Q: The target is a serine/threonine protein phosphatase from Microbacteriaceae, possibly just one domain of it.

Target sequence: MIPDDWMPHRRADGEVVGYVRLAEGALFQAVDLLGRPMGDPAEWHAIEAMLDEHSIAWLDGTWSYAIEEGLAVRVRIAEVSPARVALVEDRLGSIDGAAPVRYELDVPVEPGVLEPAAPLTEWPPPAP

Starting minibinder sequence: MSKAEKAFEEIVEEVEAAGGEYNNFRFKLSPDDDDEDSEIYIYVTEKGIELYPESGDEMDELIELARRLRRYLAER

Predicted complex (target, then binder):
Amino acid sequence: MIPDDWMPHRRADGEVVGYVRLAEGALFQAVDLLGRPMGDPAEWHAIEAMLDEHSIAWLDGTWSYAIEEGLAVRVRIAEVSPARVALVEDRLGSIDGAAPVRYELDVPVEPGVLEPAAPLTEWPPPAP
Amino acid sequence: MSKAEKAFEEIVEEVEAAGGEYNNFRFKLSPDDDDEDSEIYIYVTEKGIELYPESGDEMDELIELARRLRRYLAER
């Protein structure tokens, strides 16, 4: 769950694109929609500009989700809320039309749990 | 024997036949011996094990397989 003292930042169209939290020295820290800090602490307007520029498009694409240490799957981010992130496995096309495997994470997302990854371009996936 | 147990034994046999080297191994496992369309994939990488399940019903078994395999690789 996003802490109550982190302030949602909205673009002009009303879309929440991240959060602002207090940092040291009367500076602020930008926080992305996954609850992770981004960039260096800065004054308020600089933080707003960072969040507006970052927006939501960065959530697109393939991610590596660490189910546990040393155990990972490739996913796409399906939904993001202040409480959780919904993930679905990233498949190159449907194998049998079966529903894809889904996962849910608490927000803030812990370091190393969810990282950008290369998209699958073939099935079966090539050896790493 | 469960699908996970059979798969684990097959993976261990392949690793041992390769002389214990397993970096960048790809294992093509079939839950049913002759059903090519039901194959699953597990990759052993430098960072760990990467799973490619076909459905959520397989996921619990794949996780148990991966934990067991990780333990085997760490201990051999």

Every structure and binding outcome here is predicted, and none is measured.

What does Ile49Gln do in the binder's third strand?

A: It ranks worse than the starting design, which remains the current lead. Neither version settles into a reliable pose on the target, so there are no contacts to explain the drop.

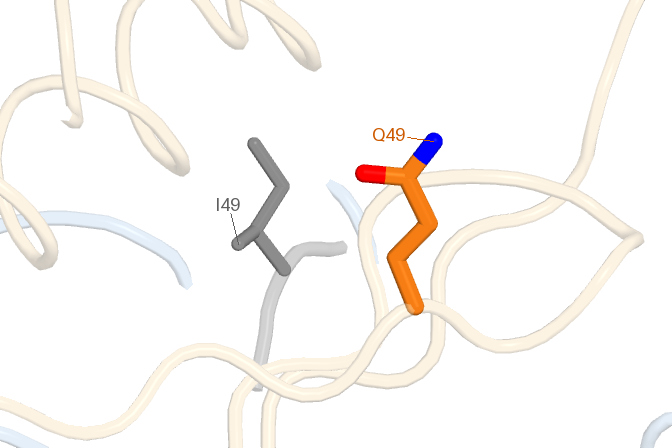
Ile49Gln, with the old side chain gray and the new one orange; target residues would be blue, but none is close enough to draw. Each close-up shows one of several predicted models, with close polar atoms joined by dashes; the text counts only contacts that most of the models share.

Q: What about Met59Arg, in the second helix?

A: The ranking is about the same, and the substitution is not kept. Where the methionine design has no dependable placement, the arginine forms a salt bridge with the target's Glu89, lies against its Val101 and hydrogen-bonds to its Tyr103. Those contacts bring no clear gain here.

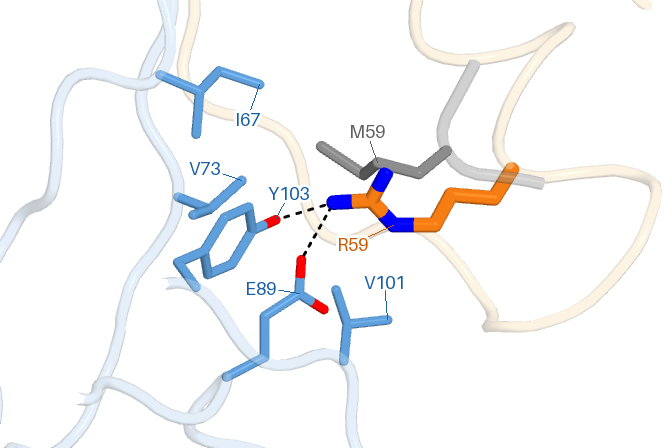
Met59Arg with target residues Glu89, Val101 and Tyr103.

Q: Next come Gly48Asn, Glu50Thr, Leu51Phe and Pro53Phe, all in the third strand. How does that design fare?

A: It is a poorer predicted binder, so the starting design stays. The pose is uncertain both before and after, and the loss cannot be assigned to any one substitution.

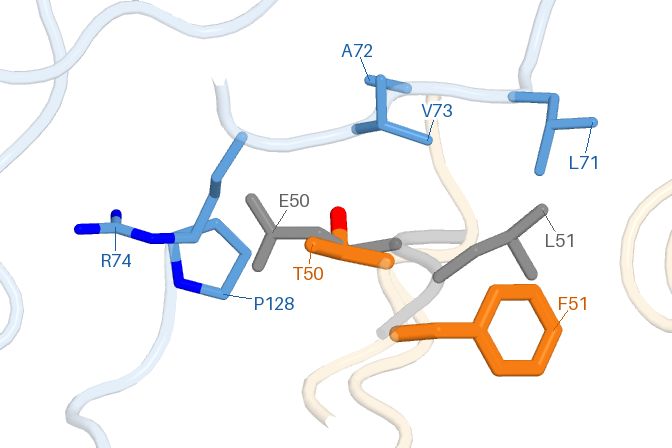
Leu51Phe and Glu50Thr with target residues Leu71, Ala72, Val73 and Arg74.

Q: And Pro53Tyr in that strand, with Glu54Lys in the loop after it?

A: This design ranks better and becomes the current lead. It now has a defined pose: Tyr53 rests against the target's Glu89 and hydrogen-bonds to it, while Lys54 lies on the target's Trp123. Replacing proline frees a backbone NH, which may suit the strand, and lysine may suit an acidic target better than glutamate does. Their separate contributions are unknown.

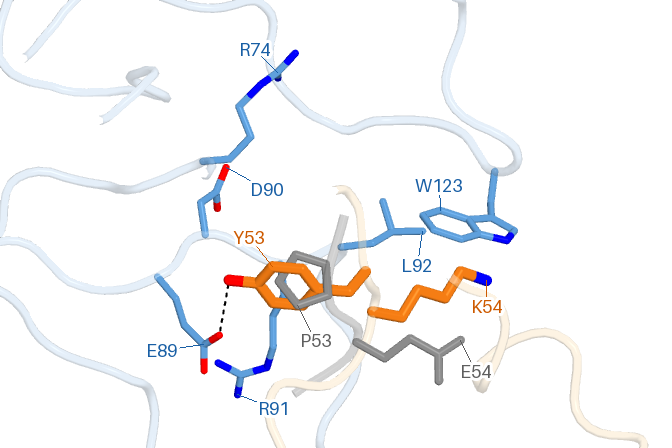
Glu54Lys and Pro53Tyr with target residues Glu89, Arg91 and Trp123.

Q: What happens with Ser55Pro, in the same loop?

A: The modelled interaction gets weaker, and the current lead stands. Ser55 only grazes the target's Asp96, yet with proline the pose becomes unreliable. Proline may force the loop into an unsuitable shape.

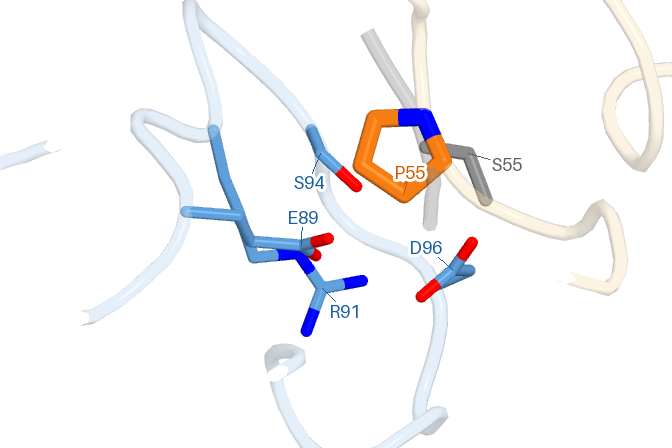
Ser55Pro with target residues Glu89, Arg91, Ser94 and Asp96.

Q: How about Lys54Val together with Ala66Thr, in the second helix?

A: The design ranks far worse and is dropped. In the current lead, Lys54 lies on the target's Trp123 and Ala66 on its Leu71; after the substitutions, no trustworthy pose remains. Valine may be too short to reach the tryptophan, or threonine may crowd the leucine.

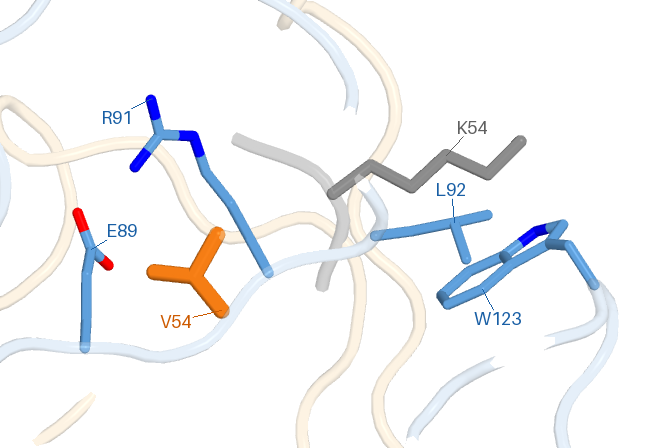
Lys54Val with target residues Glu89, Arg91, Leu92 and Trp123.

Q: What comes of Glu39Tyr, in a loop, with Tyr52His in the third strand?

A: By the model, this design is far less likely to bind, so neither is kept. Glu39 only brushes the target's Trp123, but Tyr52 sits against the target's Arg74, Leu120, Trp123 and Pro125 and hydrogen-bonds to that arginine. The new design has no settled pose. A smaller, more polar histidine plausibly suits this largely nonpolar pocket poorly, though Tyr39 could share the blame.

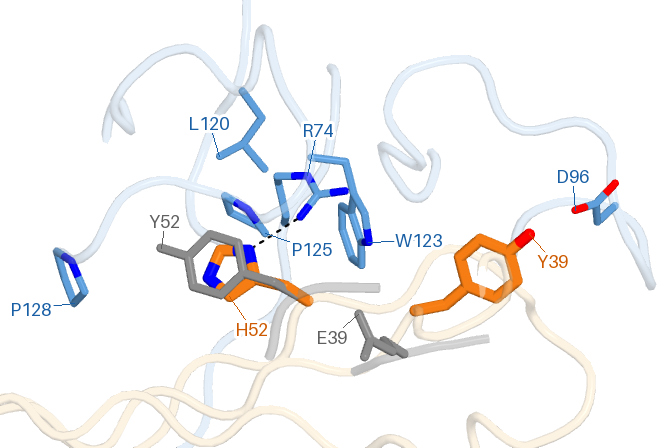
Tyr52His and Glu39Tyr with target residues Arg74, Leu120, Trp123 and Pro125.

Q: And Tyr52Phe on its own?

A: It ranks far better and takes over as the current lead. Phenylalanine keeps the same packing in the pocket and gives up the hydrogen bond to the target's Arg74. The binder's Glu50 now lies against that arginine and forms a salt bridge with it. The pocket seems to want a nonpolar ring, and losing the hydroxyl may let the arginine pair with a better partner.

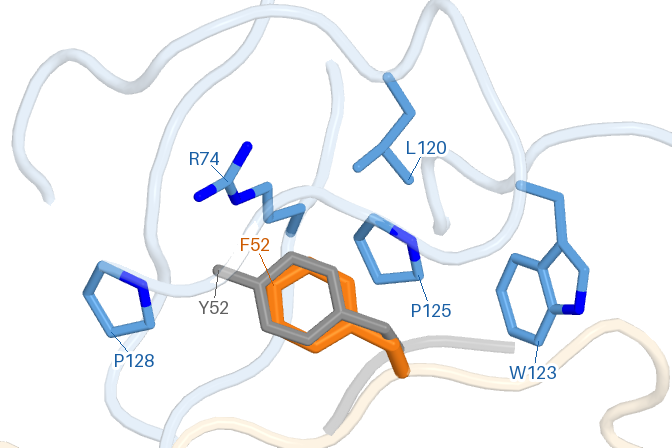
Tyr52Phe with target residues Arg74, Leu120, Trp123 and Pro125.

Q: The next design combines Tyr22Glu, Glu39Leu, Val44Ile and Met59Arg. What is the outcome?

A: It is a better predicted binder, and all four carry into the new current lead. Position 39 goes from skimming the target's Trp123 to packing on its Ile95, a natural partner for leucine. Arg59 replaces methionine's faint contacts with a salt bridge to the target's Glu89, packing on Val101 and a hydrogen bond to Tyr103. Positions 22, in a loop, and 44, in the second strand, make no lasting target contact.

Elsewhere, the binder's Arg26, Ser38 and Thr45 engage the target's Pro125, Trp123 and Pro128, respectively, while Glu50 loses some packing and Lys54 a backbone hydrogen bond. No single substitution can claim the gain.

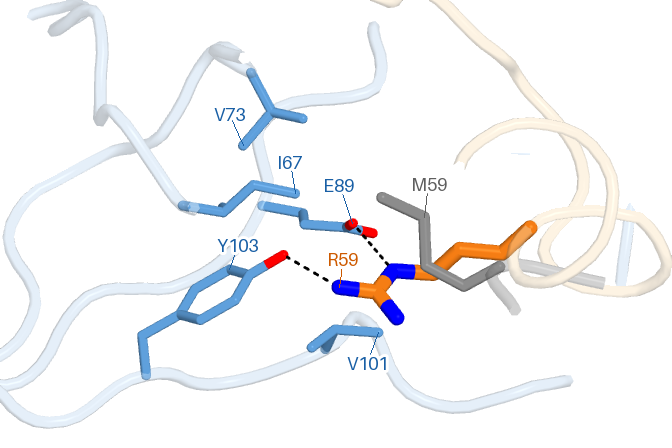
Met59Arg with target residues Val73, Glu89, Val101 and Tyr103.

Q: What about Tyr43His in the second strand, with Ala74Arg in the second helix?

A: The modelled interaction gets stronger, making this the current lead. The binder's new Arg74 reaches the backbone of the target's Glu69 with a hydrogen bond, where alanine had no steady contact. His43 still touches the target's Pro125 and Pro128, but loses tyrosine's packing on Pro126 and Ala127 and its hydrogen bond to the Pro125 backbone. The arginine looks the likelier source of the gain, although it is not tested alone.

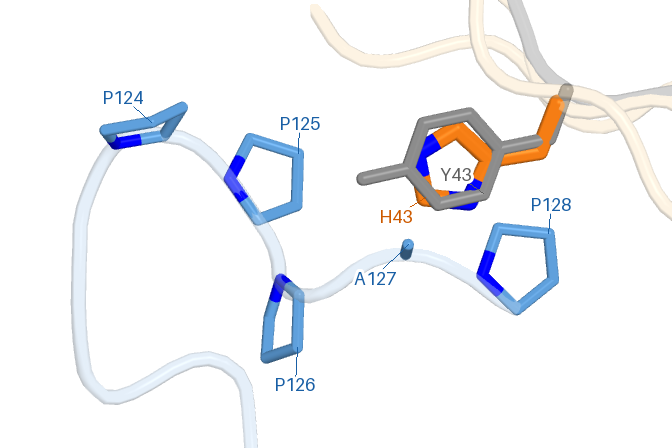
Tyr43His with the target stretch from Pro124 to Pro128.

Q: How does Arg67His, in the second helix, compare?

A: It ranks worse, and Arg67 stays. The arginine's salt bridge with the target's Glu68 gives way to a hydrogen bond and packing. The binder's Ile63 also loses the target's Ile67, and the binder's Arg74 loses its bond to Glu69. A short, mostly neutral histidine probably holds this acidic edge less well.

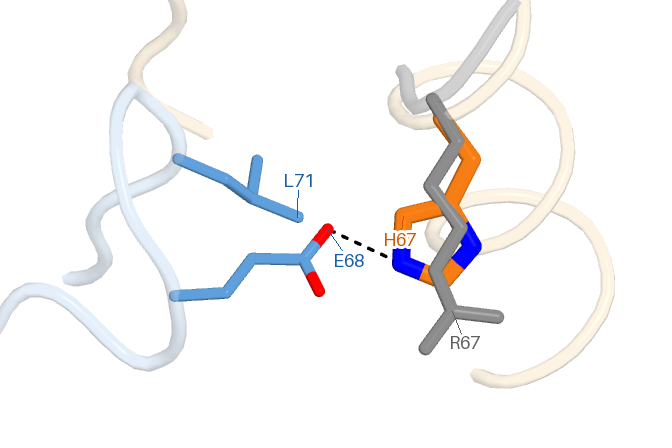
Arg67His with target residues Glu68 and Leu71.

Q: And Asp57His, in the loop before that helix?

A: Predicted binding is essentially unchanged, so the current lead keeps Asp57. The aspartate sits near the target's Asp96, a like charge, whereas histidine packs against it. Relieving that apparent repulsion brings no clear benefit.

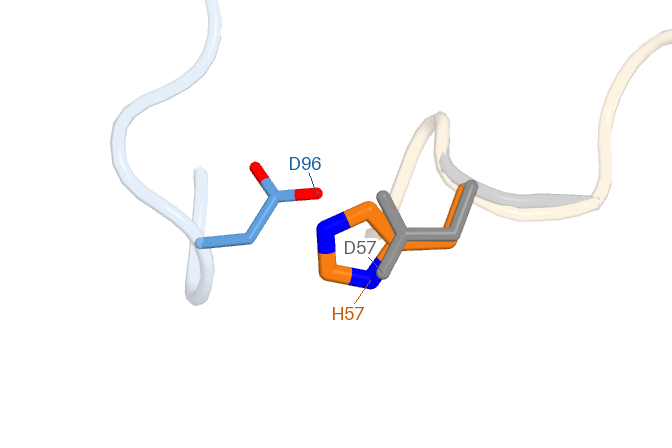
Asp57His with target residue Asp96.

Q: What does Thr45Trp do in the second strand?

A: It makes a far poorer predicted binder and is discarded. Both side chains rest on the target's Pro128. The binder's His43 gains contact with the target's Ala127, and Glu50 trades packing on the target's Arg74 for a hydrogen bond to Ser64. These small shifts do not explain so large a drop, though tryptophan may simply be too bulky here.

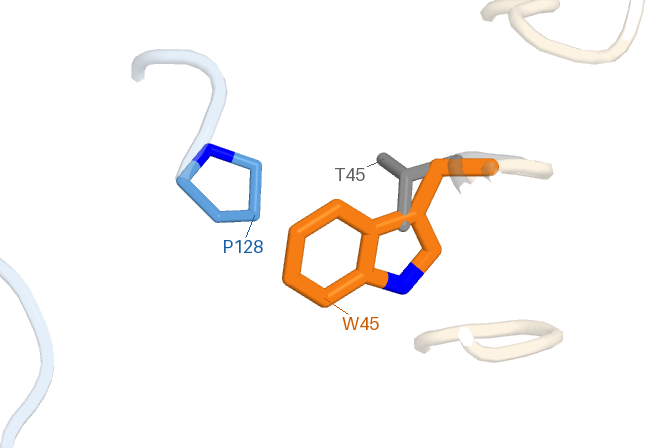
Thr45Trp with target residue Pro128.

Q: What about two loop substitutions, Lys47Arg and Lys54Phe?

A: The design ranks far worse, leaving the current lead in place. Position 47 hardly meets the target's Gly70 either way. Lys54, however, ties into the target's Leu92, Ser94 and Ile95 through hydrogen bonds involving backbone atoms, and lies on Ile95 and Trp123. Phe54 sits against the target's Arg91 and Leu92 instead, and the pose shifts, costing the binder's Ser38 and Leu39 their holds on Trp123 and Ile95. With the valine design, this suggests that a long, flexible, positive side chain suits position 54, though neither substitution there comes alone.

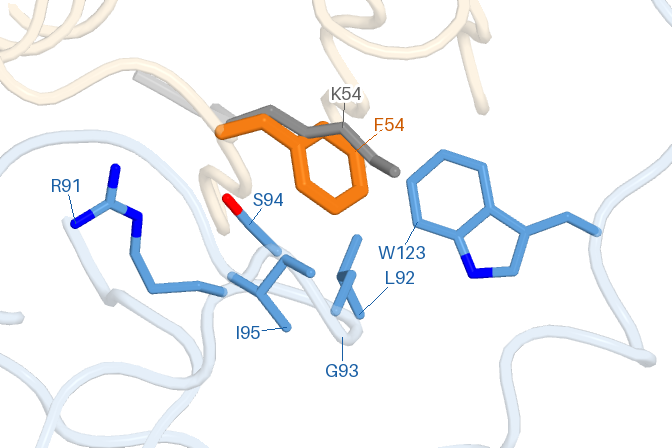
Lys54Phe with the target loop from Arg91 to Ile95, and Trp123.

Q: And Ile40Tyr with His43Tyr, both in the second strand?

A: This design is more likely to bind, by the model, and becomes the current lead. The restored Tyr43 again spans the target's Pro125 to Pro128 and hydrogen-bonds to the Pro125 backbone. Position 40 only skims the target's Trp123 with either residue. The binder's Tyr41, Glu50 and Lys54 each give up some contact. Tyrosine's broad ring on the prolines is a plausible reason for the gain, but Tyr40 may also contribute.

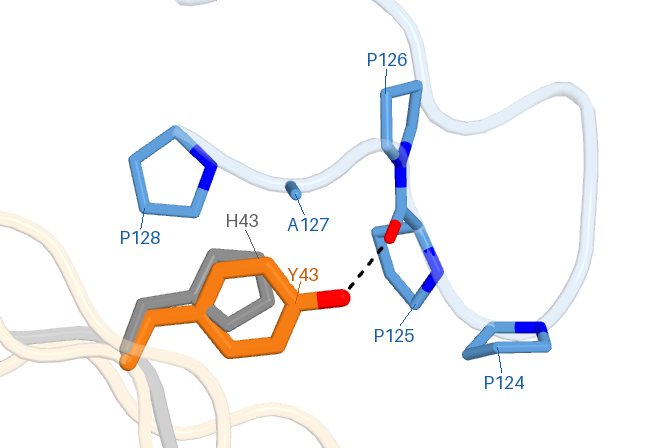
His43Tyr with the target stretch from Pro124 to Pro128.

Q: How do Arg59Val and Arg67Lys fare in the second helix?

A: The modelled interaction gets much weaker, and both arginines stay. Val59 still touches the target's Val101 but cannot hydrogen-bond to its Tyr103. Lys67 lies against the target's Glu68 without the salt bridge. The binder's Tyr53 also moves from the target's Glu89 and Arg91 toward Val101 and Tyr103. Arginine's reach and hydrogen bonding may matter at either position or both.

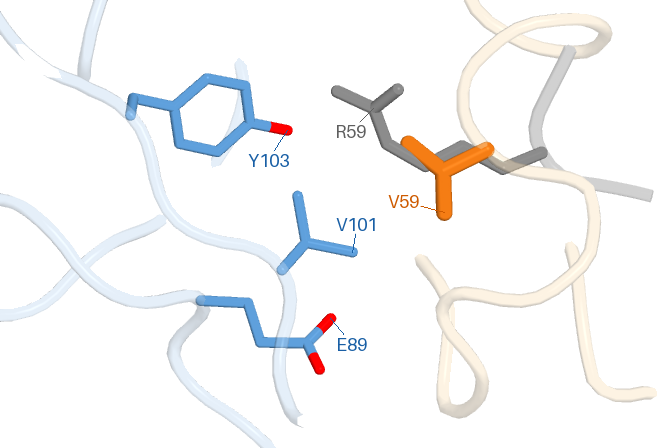
Arg59Val with target residues Glu89, Val101 and Tyr103.

Q: What is the result of Asn24Tyr, Arg26Gly, Tyr53Val and Ser55Gln?

A: The design ranks far worse and is set aside. Loop position 24 loses the target's Pro128, and glycine in the first strand cannot replace Arg26's hydrogen bond to the Pro125 backbone. Val53 scarcely reaches the target's Glu89 and Arg91, and Gln55 touches Asp96 without serine's hydrogen bond. The binder's Leu39 and Leu51 lose packing too. With so much removed at once, no single cause stands out.

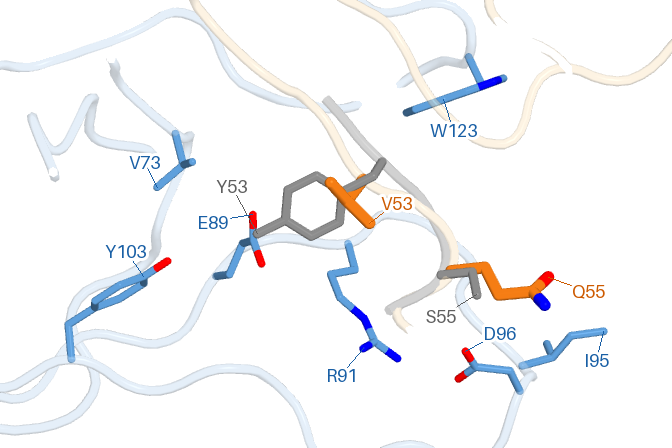
Tyr53Val and Ser55Gln with target residues Glu89, Arg91 and Asp96.

Q: And Phe25Asp in the first strand, with Leu39Ala?

A: By the model, it is far less likely to bind, and the current lead holds. Alanine loses leucine's packing on the target's Ile95. Phe25 has only slight contact with the target's Pro128, and aspartate has no steady one, but its neighbours Asn24 and Arg26 also let go of the target. A charge at 25 may unsettle the binder's own strand, so the loss need not come from position 39 alone.

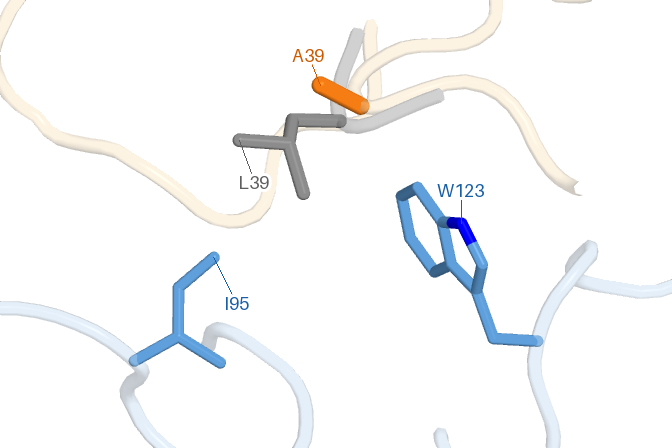
Leu39Ala with target residues Ile95 and Trp123.

Q: Which design is best overall?

A: The one that adds Ile40Tyr and restores Tyr43. It ranks far better than the start and has a confidently predicted interface. It carries Tyr22Glu, Glu39Leu, Ile40Tyr, Val44Ile, Tyr52Phe, Pro53Tyr, Glu54Lys, Met59Arg and Ala74Arg.

Final sequence: MSKAEKAFEEIVEEVEAAGGEENNFRFKLSPDDDDEDSLYYIYITEKGIELFYKSGDERDELIELARRLRRYLRER

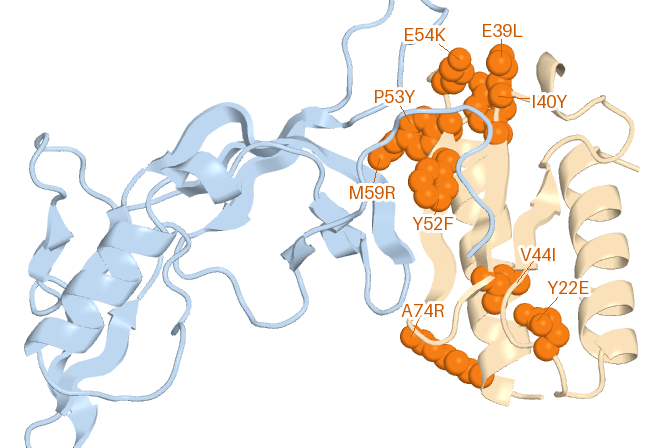
The final complex, with the target pale blue, the binder pale orange and side chains that differ from the start as orange spheres.

Q: So what does this target want from a binder?

A: The predictions favor a strand that pairs, through the backbone of binder Ile49 and Leu51, with the target's Gly70 and Ala72. The clearest side-chain preference is phenylalanine at 52, in the pocket of the target's Arg74, Leu120, Trp123 and Pro125, with binder Glu50 pairing with that arginine.

Evidence mostly from combined substitutions favors tyrosine at 53 against the target's Glu89, lysine at 54 on its Trp123, leucine at 39 on its Ile95, and Tyr43 and Arg26 along its proline-rich tail. On the binder's second helix, arginines suit position 59, by the target's Tyr103, and positions 67, 70 and 74, by its Glu68 and Glu69.

The predictions disfavor a polar ring at 52, tryptophan in place of the compact Thr45, proline at 55 and histidine at 67. Designs with valine or phenylalanine at 54, or that cut back the side chains at 39, 53 or 59, also fare poorly in the model.